# Fitting a nanobody to the helices and strand edge of PqqD

This site poses a problem of mixed chemistry. Hydrophobic side chains on two helices and a neighbouring strand lie among acidic, basic and polar groups, so a binder has to cover the greasy parts without stranding a charge or a hydrogen-bonding group. The target is PqqD from Acidobacteriota, a peptide chaperone in pyrroloquinoline quinone biosynthesis.

Target sequence: MVRARVAELTDASVPKFAAGCRWGGPTEAPVVLFPEGAIRVEGTGRVILELCDGHFSLAEIVQKLETQFILAPKGKISADVRTFLEQLHAKRIVDY

Starting nanobody (VHH): EVQLVESGGGLVQAGGSLRLSCVASGITSGFFQLAWYRQPPGNERDWVATILGSLGSPADSVKGRFTVSRDNAKNTLYLQMNSLEPEDTATYYCWDGIFDIWGQGTLVTVSS

In silico complex, binder last:
């Protein structure tokens, strides 16, 4: 079955966990629970997903990460965040 | 499909350095977000460092001593471990967080 892409991720998009997905696991080793299982989320991935609560646009998420990675080349943080969120969208973990 | 193969583990004296490698093969997003975890003997698996694209983030317990990096031309993730302590003794695993795929692990033993 070929799955067509339903939504386009833009700077104005407001990502949030998809239906049936939520945080779980112990505080020191958090996971995102989704219908097919659970994934561990640490480091930069955790920072991004903590902001995927329906209150921050992609632009705002990128801006926040730019304060942590001040030496990153211009545009690289935005590209990395987009790729990450698109991958999670394909797994039905994140909607936008 | 992604396969992850770690190497570079071994026996090292406290204060020493090692560089671990994780060769990723296959086509997918698995190469985009990778992490190192470690499992000390008799303990649970602990997060060590994550790289997402080019953005590396070490755990607080190893910050300043361990550096995660990648070489996209070689499809390889690295963990440079400096100032090793006996508490760093563990089996180190490479992990693909998107597809939940683990490598086989490489043992690091730090003697005092």

Every structure and binding effect here comes from a prediction model, and none is measured. Numbering runs sequentially along each chain, without an antibody scheme. All mutations are in the nanobody, and each variant is built on and compared with the best design so far, called the parent.

## 1. Leu52Arg/Gly53Met

Leu52Arg/Gly53Met is predicted to bind far worse than the parent. In CDR2, Leu52 packs against the target's Thr44, Ile48, Asp80 and Phe84, while Gly53 only grazes Asp80. The variant has no reliable docking position. Burying a charge or crowding the loop could be responsible, but the two mutations cannot be separated.

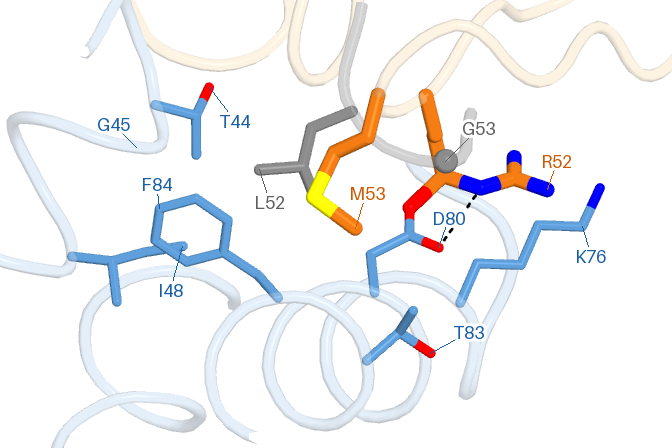
Leu52Arg/Gly53Met near Thr44, Ile48, Asp80 and Phe84, with old side chains gray, new ones orange and target residues blue. The close-ups each come from a single predicted structure, whose polar contacts are dashed; the description keeps to bonds found in a majority of the models.

## 2. Leu52Met

Leu52Met in the binder weakens predicted binding, and the model can no longer place the nanobody with confidence. Methionine is hydrophobic too, so the patch around the target's Ile48 and Phe84 seems to need more than grease, perhaps leucine's branched shape.

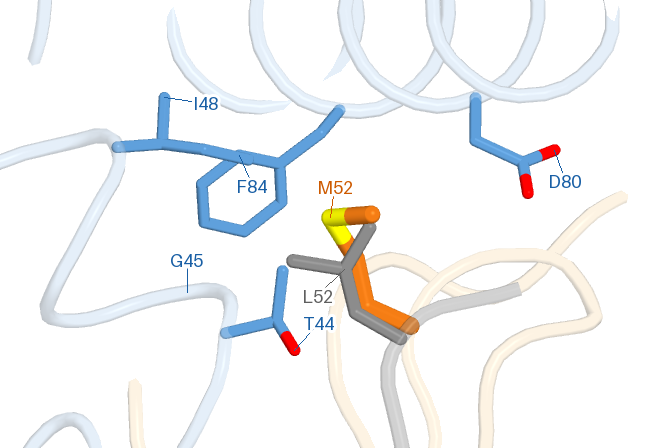
Leu52Met beside target Thr44, Ile48, Asp80 and Phe84.

## 3. Thr50Arg/Ser54Ile

Thr50Arg/Ser54Ile is flagged for a possible large affinity loss. In the parent's CDR2, Thr50 brushes the target's Glu42 and Gly43, and Ser54 touches Lys76 while hydrogen bonding to Asp80 through both backbone and side chain. The variant's docking is uncertain. Isoleucine lacks the hydroxyl and arginine adds considerable bulk, so either could be at fault.

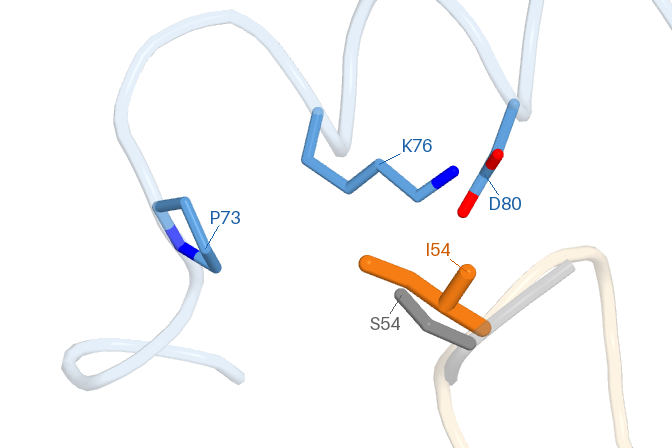
Ser54Ile overlaid on the parent's pose, near target Pro73, Lys76 and Asp80.

## 4. Ser57Val

The model suggests that Ser57Val lowers affinity. Ser57, in CDR2, rests on the target's Gly43 and hydrogen bonds to both the backbone and side chain of Thr44. Valine's side chain can make neither bond, which probably explains why no convincing complex emerges.

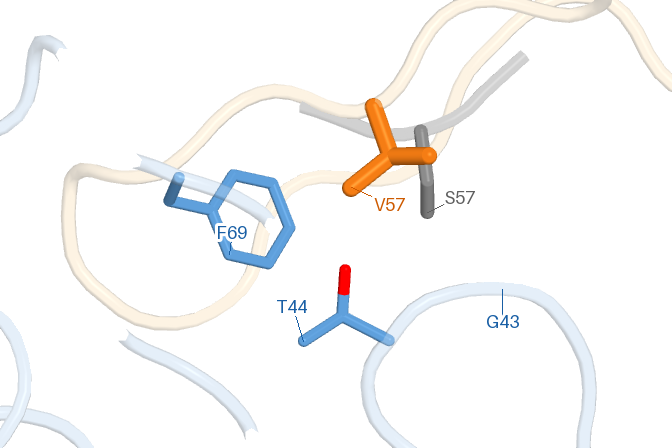
Ser57Val beside target Gly43, Thr44 and Phe69.

## 5. Leu52Ala

Leu52Ala ranks below the parent in predicted binding, again without a dependable pose. A lone methyl is unlikely to span the target's Thr44, Ile48 and Phe84 as leucine does. Together with the methionine result, this suggests that both size and shape matter here.

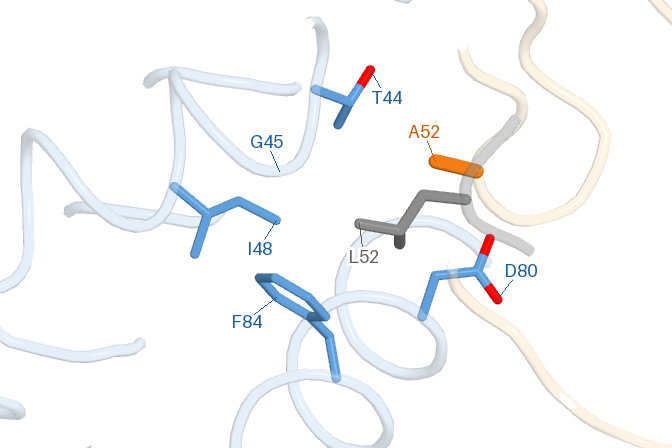
Leu52Ala overlaid on the parent's pose, near target Thr44, Ile48 and Phe84.

## 6. Phe32Ile/Leu55Arg

Phe32Ile/Leu55Arg is expected to weaken binding sharply. Phe32, in CDR1, lies on the target's Asp80, Thr83 and Phe84, and Leu55, in CDR2, sits against Thr44, Phe69 and Ile77. The model finds no settled arrangement for the variant. A charge in Leu55's largely nonpolar surroundings is a plausible cause, though this pair cannot establish it.

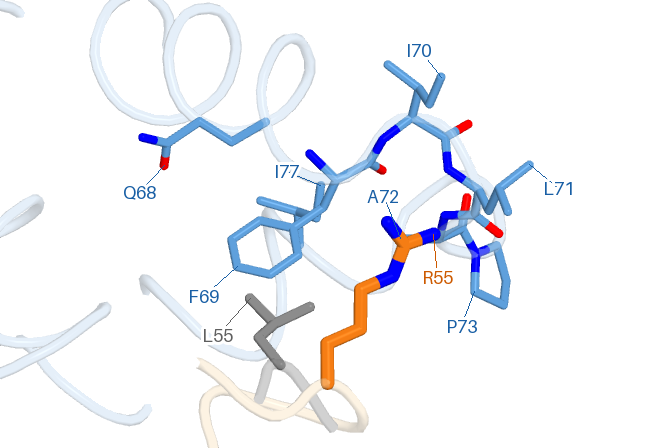
Leu55Arg overlaid on the parent's pose, near target Phe69, Ala72 and Ile77.

## 7. Ser29Gly/Gly97Leu

Ser29Gly/Gly97Leu shows a large predicted affinity gain and becomes the parent. In CDR1, position 29 gives up a marginal contact with the target's Gln87. In CDR3, Gly97 scarcely reaches the target's Ile39, whereas Leu97 packs against it, and the backbone of neighbouring Ile98 gains a hydrogen bond to the target's Lys91. Covering a hydrophobic strand residue is an appealing explanation, but neither mutation is tested alone.

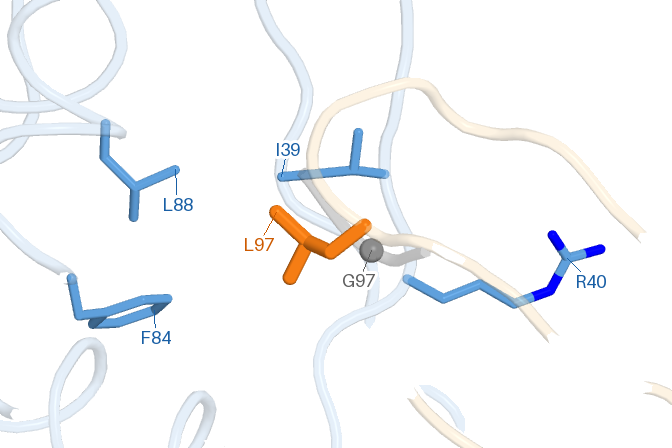
Gly97Leu beside target Ile39, Arg40, Phe84 and Leu88.

## 8. Phe32Gly

The model leaves affinity about where it was with Phe32Gly, so the parent stays. The ring's packing on the target's Asp80, Thr83, Phe84 and now Gln87 gives way to a backbone hydrogen bond to Gln87. Meanwhile the binder's Gln33 bonds to the backbone of target Gly45, and Leu97 reaches Phe84. These additions may offset the missing ring.

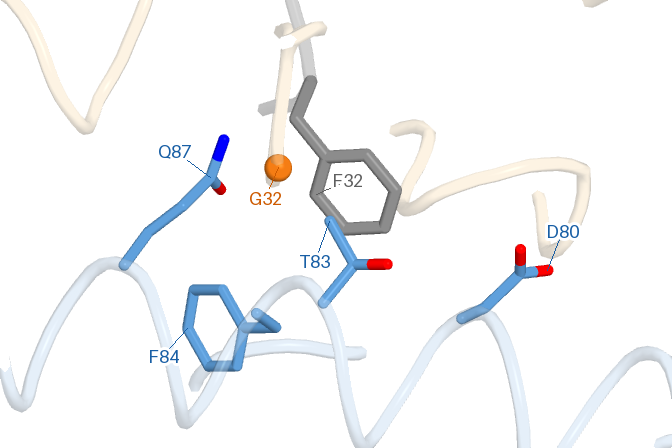
Phe32Gly beside target Asp80, Thr83, Phe84 and Gln87.

## 9. Phe32Val

Phe32Val comes out roughly level with the parent in predicted binding and is not kept. Valine holds on to the target's Thr83, Phe84 and Gln87 but loses Asp80, and the binder's Leu97 again picks up Phe84. This helix face apparently does not require an aromatic partner.

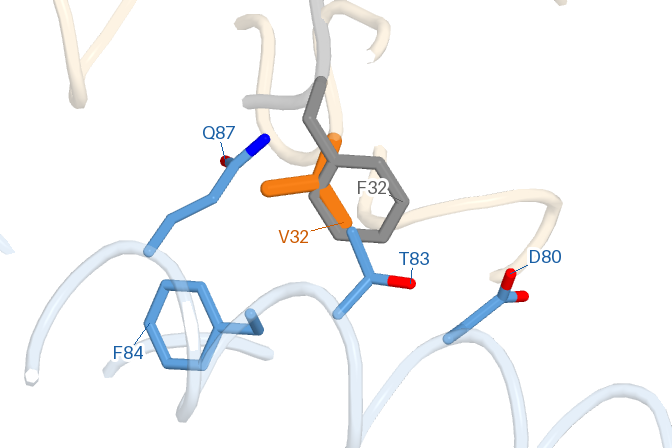
Phe32Val beside target Asp80, Thr83, Phe84 and Gln87.

## 10. Thr50Val

Thr50Val in the binder reduces predicted binding. Valine actually packs against the target's Glu42 and Gly43, which threonine only skims, so the contacts alone do not explain the drop. Swapping a hydroxyl for a methyl beside this polar loop may cost more than the packing returns.

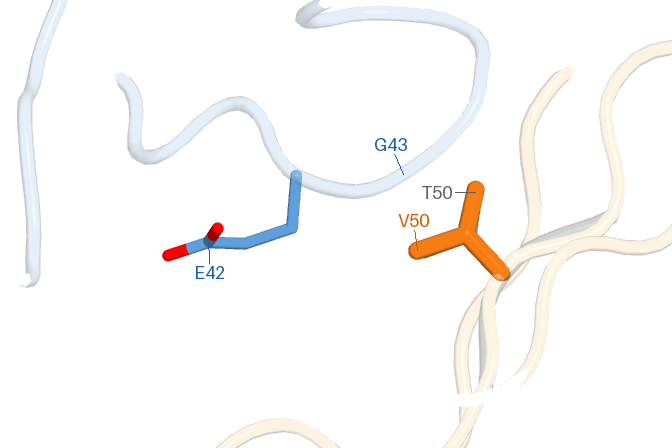
Thr50Val beside target Glu42 and Gly43.

## 11. Phe32Ile

Phe32Ile registers a possible affinity gain and becomes the parent. Isoleucine touches the same target residues as phenylalanine: Asp80, Thr83, Phe84 and Gln87. Any advantage presumably lies in fit, with a compact branched chain that still reaches Asp80 where valine does not. The result also points to Leu55Arg as the likely problem in variant 6, although the parent has changed since.

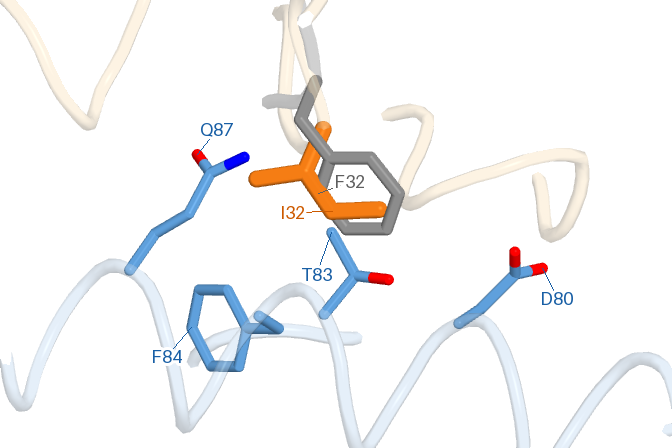
Phe32Ile beside target Asp80, Thr83, Phe84 and Gln87.

## 12. Ser54Arg/Leu97Phe

The model puts the affinity of Ser54Arg/Leu97Phe far below the parent's. In this parent, Ser54 bonds through its backbone to the target's Asp80, and Leu97 packs on Ile39 and Phe84. Both replacements are bulkier, and the complex becomes poorly defined. Arginine might look attractive near an aspartate, but the target's Lys76 is close too.

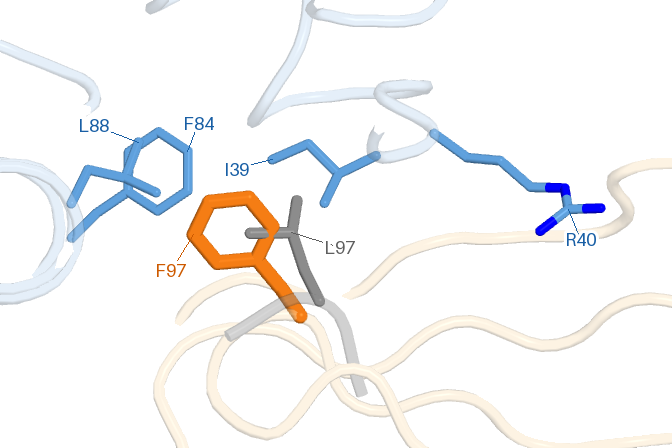
Leu97Phe overlaid on the parent's pose, near target Ile39, Phe84 and Leu88.

## 13. Ile32Tyr/Leu97Phe

Ile32Tyr/Leu97Phe falls below the parent in predicted binding. Tyr32 loses isoleucine's packing along the helix and only grazes the target's Gln87. Phe97 keeps Ile39 and Phe84 and adds Leu88, while the binder's Trp95 also reaches Ile39. The loss at position 32 may outweigh those additions, though neither mutation is isolated. Since Phe97 can dock here, Arg54 looks the likelier reason for the uncertain pose in variant 12.

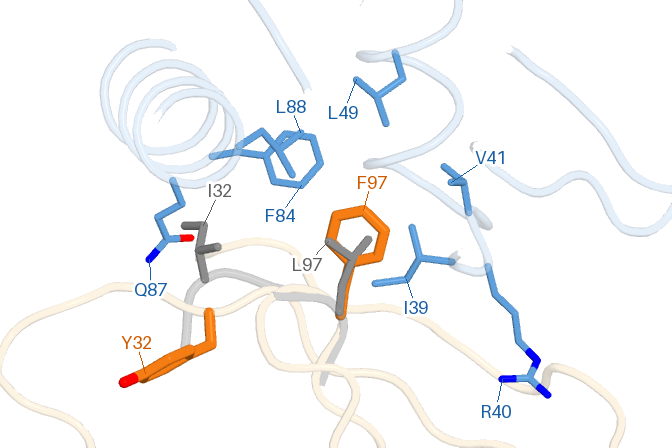
Ile32Tyr/Leu97Phe near target Ile39, Phe84, Gln87 and Leu88.

## 14. Leu52Lys

Leu52Lys in the binder greatly weakens predicted binding and leaves no trustworthy pose. The target's Asp80 could in principle pair with lysine, but the rest of leucine's site is Thr44, Ile48 and Phe84. A charge there probably adds a desolvation penalty to the poorer shape fit inferred for methionine and alanine.

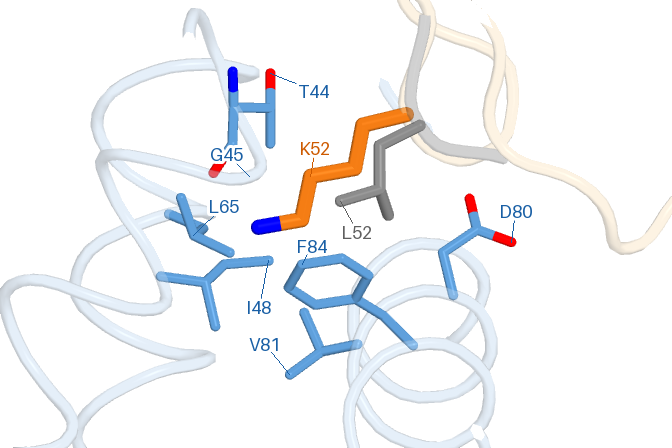
Leu52Lys overlaid on the parent's pose, near target Ile48, Asp80 and Phe84.

## 15. Asp100Tyr

Asp100Tyr looks about neutral for predicted affinity and is not carried forward. Asp100, in CDR3, has no lasting contact with the target, whereas tyrosine packs on Phe34 and Ile39. The binder's Thr50 and Trp95 also gain hydrogen bonds to the backbones of target Glu42 and Arg40, respectively. Why these extra contacts bring no benefit is unclear.

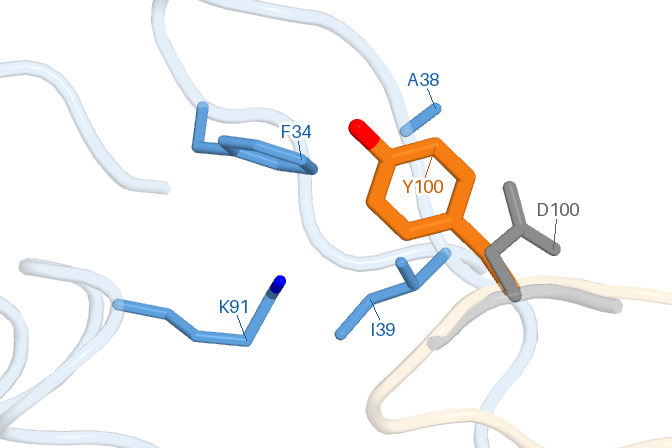
Asp100Tyr beside target Phe34, Ala38, Ile39 and Lys91.

## 16. Ile32Ser

The model suggests that Ile32Ser leaves affinity lower than before. Serine still touches the target's Phe84 and hydrogen bonds to Gln87, but it loses Asp80 and Thr83. As with glycine, a bond to Gln87 does not seem to match isoleucine's broader packing.

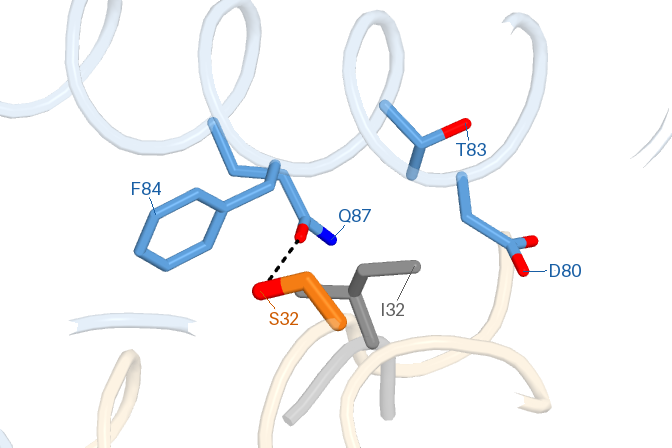
Ile32Ser beside target Asp80, Thr83, Phe84 and Gln87.

## 17. Leu55Asp

Leu55Asp lands far below the parent in predicted binding, with no confident placement on the target. It replaces a hydrocarbon nestled against the target's Thr44, Phe69 and Ile77 with a short carboxylate that is costly to strip of water. Taken with variant 6, this suggests that the patch dislikes charge of either sign.

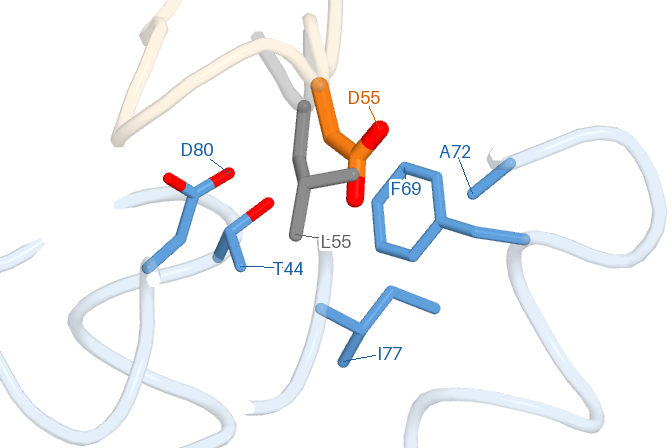
Leu55Asp overlaid on the parent's pose, near target Thr44, Phe69 and Ile77.

## 18. Leu97Tyr

Leu97Tyr in the binder is predicted to weaken binding. Tyrosine keeps the target's Phe84, adds Leu88 and hydrogen bonds to Gln87, but it lets go of Ile39. Leucine bridges strand and helix, and that may be worth more than extra contact with the helix alone.

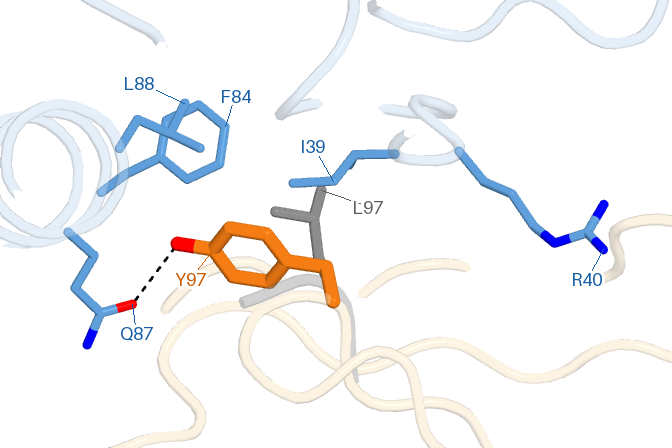
Leu97Tyr beside target Ile39, Phe84, Gln87 and Leu88.

## 19. Gln33Asn

Gln33Asn is flagged for a possible affinity gain and becomes the parent. In CDR1, Gln33 packs on the target's Phe84 and hydrogen bonds to the backbone of Gly45. Asparagine keeps the packing and drops the bond, so the contacts do not account for the improvement. The shorter amide may simply fit with less strain.

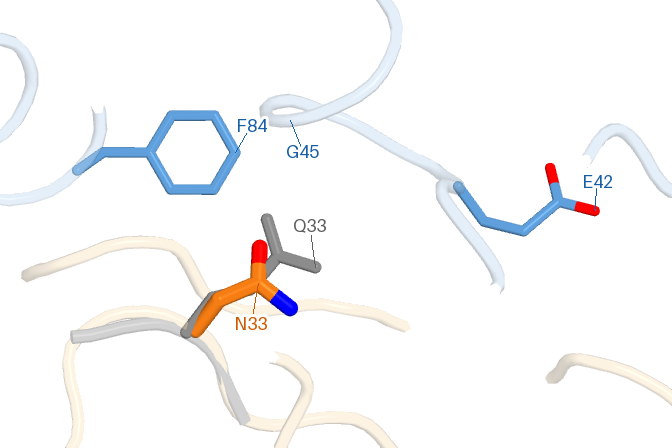
Gln33Asn beside target Glu42, Gly45 and Phe84.

## What this target wants from a binder

The best design carries Ser29Gly/Phe32Ile/Gln33Asn/Gly97Leu. It has a confidently modelled interface and is predicted to bind far better than the starting nanobody.

Final sequence: EVQLVESGGGLVQAGGSLRLSCVASGITGGFINLAWYRQPPGNERDWVATILGSLGSPADSVKGRFTVSRDNAKNTLYLQMNSLEPEDTATYYCWDLIFDIWGQGTLVTVSS

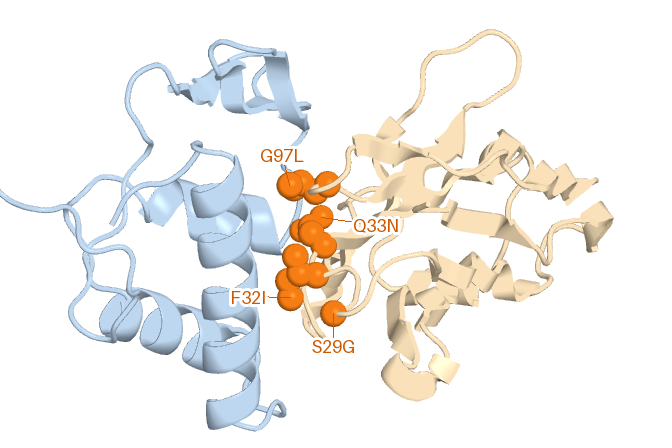
The final complex, with the target pale blue, the binder pale orange and side chains that differ from the start as orange spheres.

The predictions favor branched aliphatic side chains around the target's Phe84. The binder's Leu52 covers Thr44, Ile48 and Phe84, Ile32 follows the helix from Asp80 to Gln87, and Leu97 links Phe84 to Ile39. Leu55 occupies the neighbouring Phe69 and Ile77 patch, and asparagine is preferred to glutamine at binder position 33.

Small polar residues appear to suit the edges. Keep the binder's Ser57 for its hydrogen bonds to target Thr44, and Thr50 beside the Glu42 loop. Ser54, whose backbone bonds to target Asp80, also seems worth keeping, although it is only changed in pairs. The binder's Tyr37, Trp95 and Trp102 pack on target Arg40, Trp47 covers Glu42 and Gly43, and Ile98 meets Gln87, Leu88 and Lys91, but none of these binder residues is tested by mutation.

The predictions argue against charge at binder positions 52 and 55, against methionine or alanine at 52, and against valine at 50 or 57. Serine at 32 and tyrosine at 97 each add a hydrogen bond yet fare worse, so the model appears to favor well-fitted hydrophobic packing at those positions over an extra polar contact.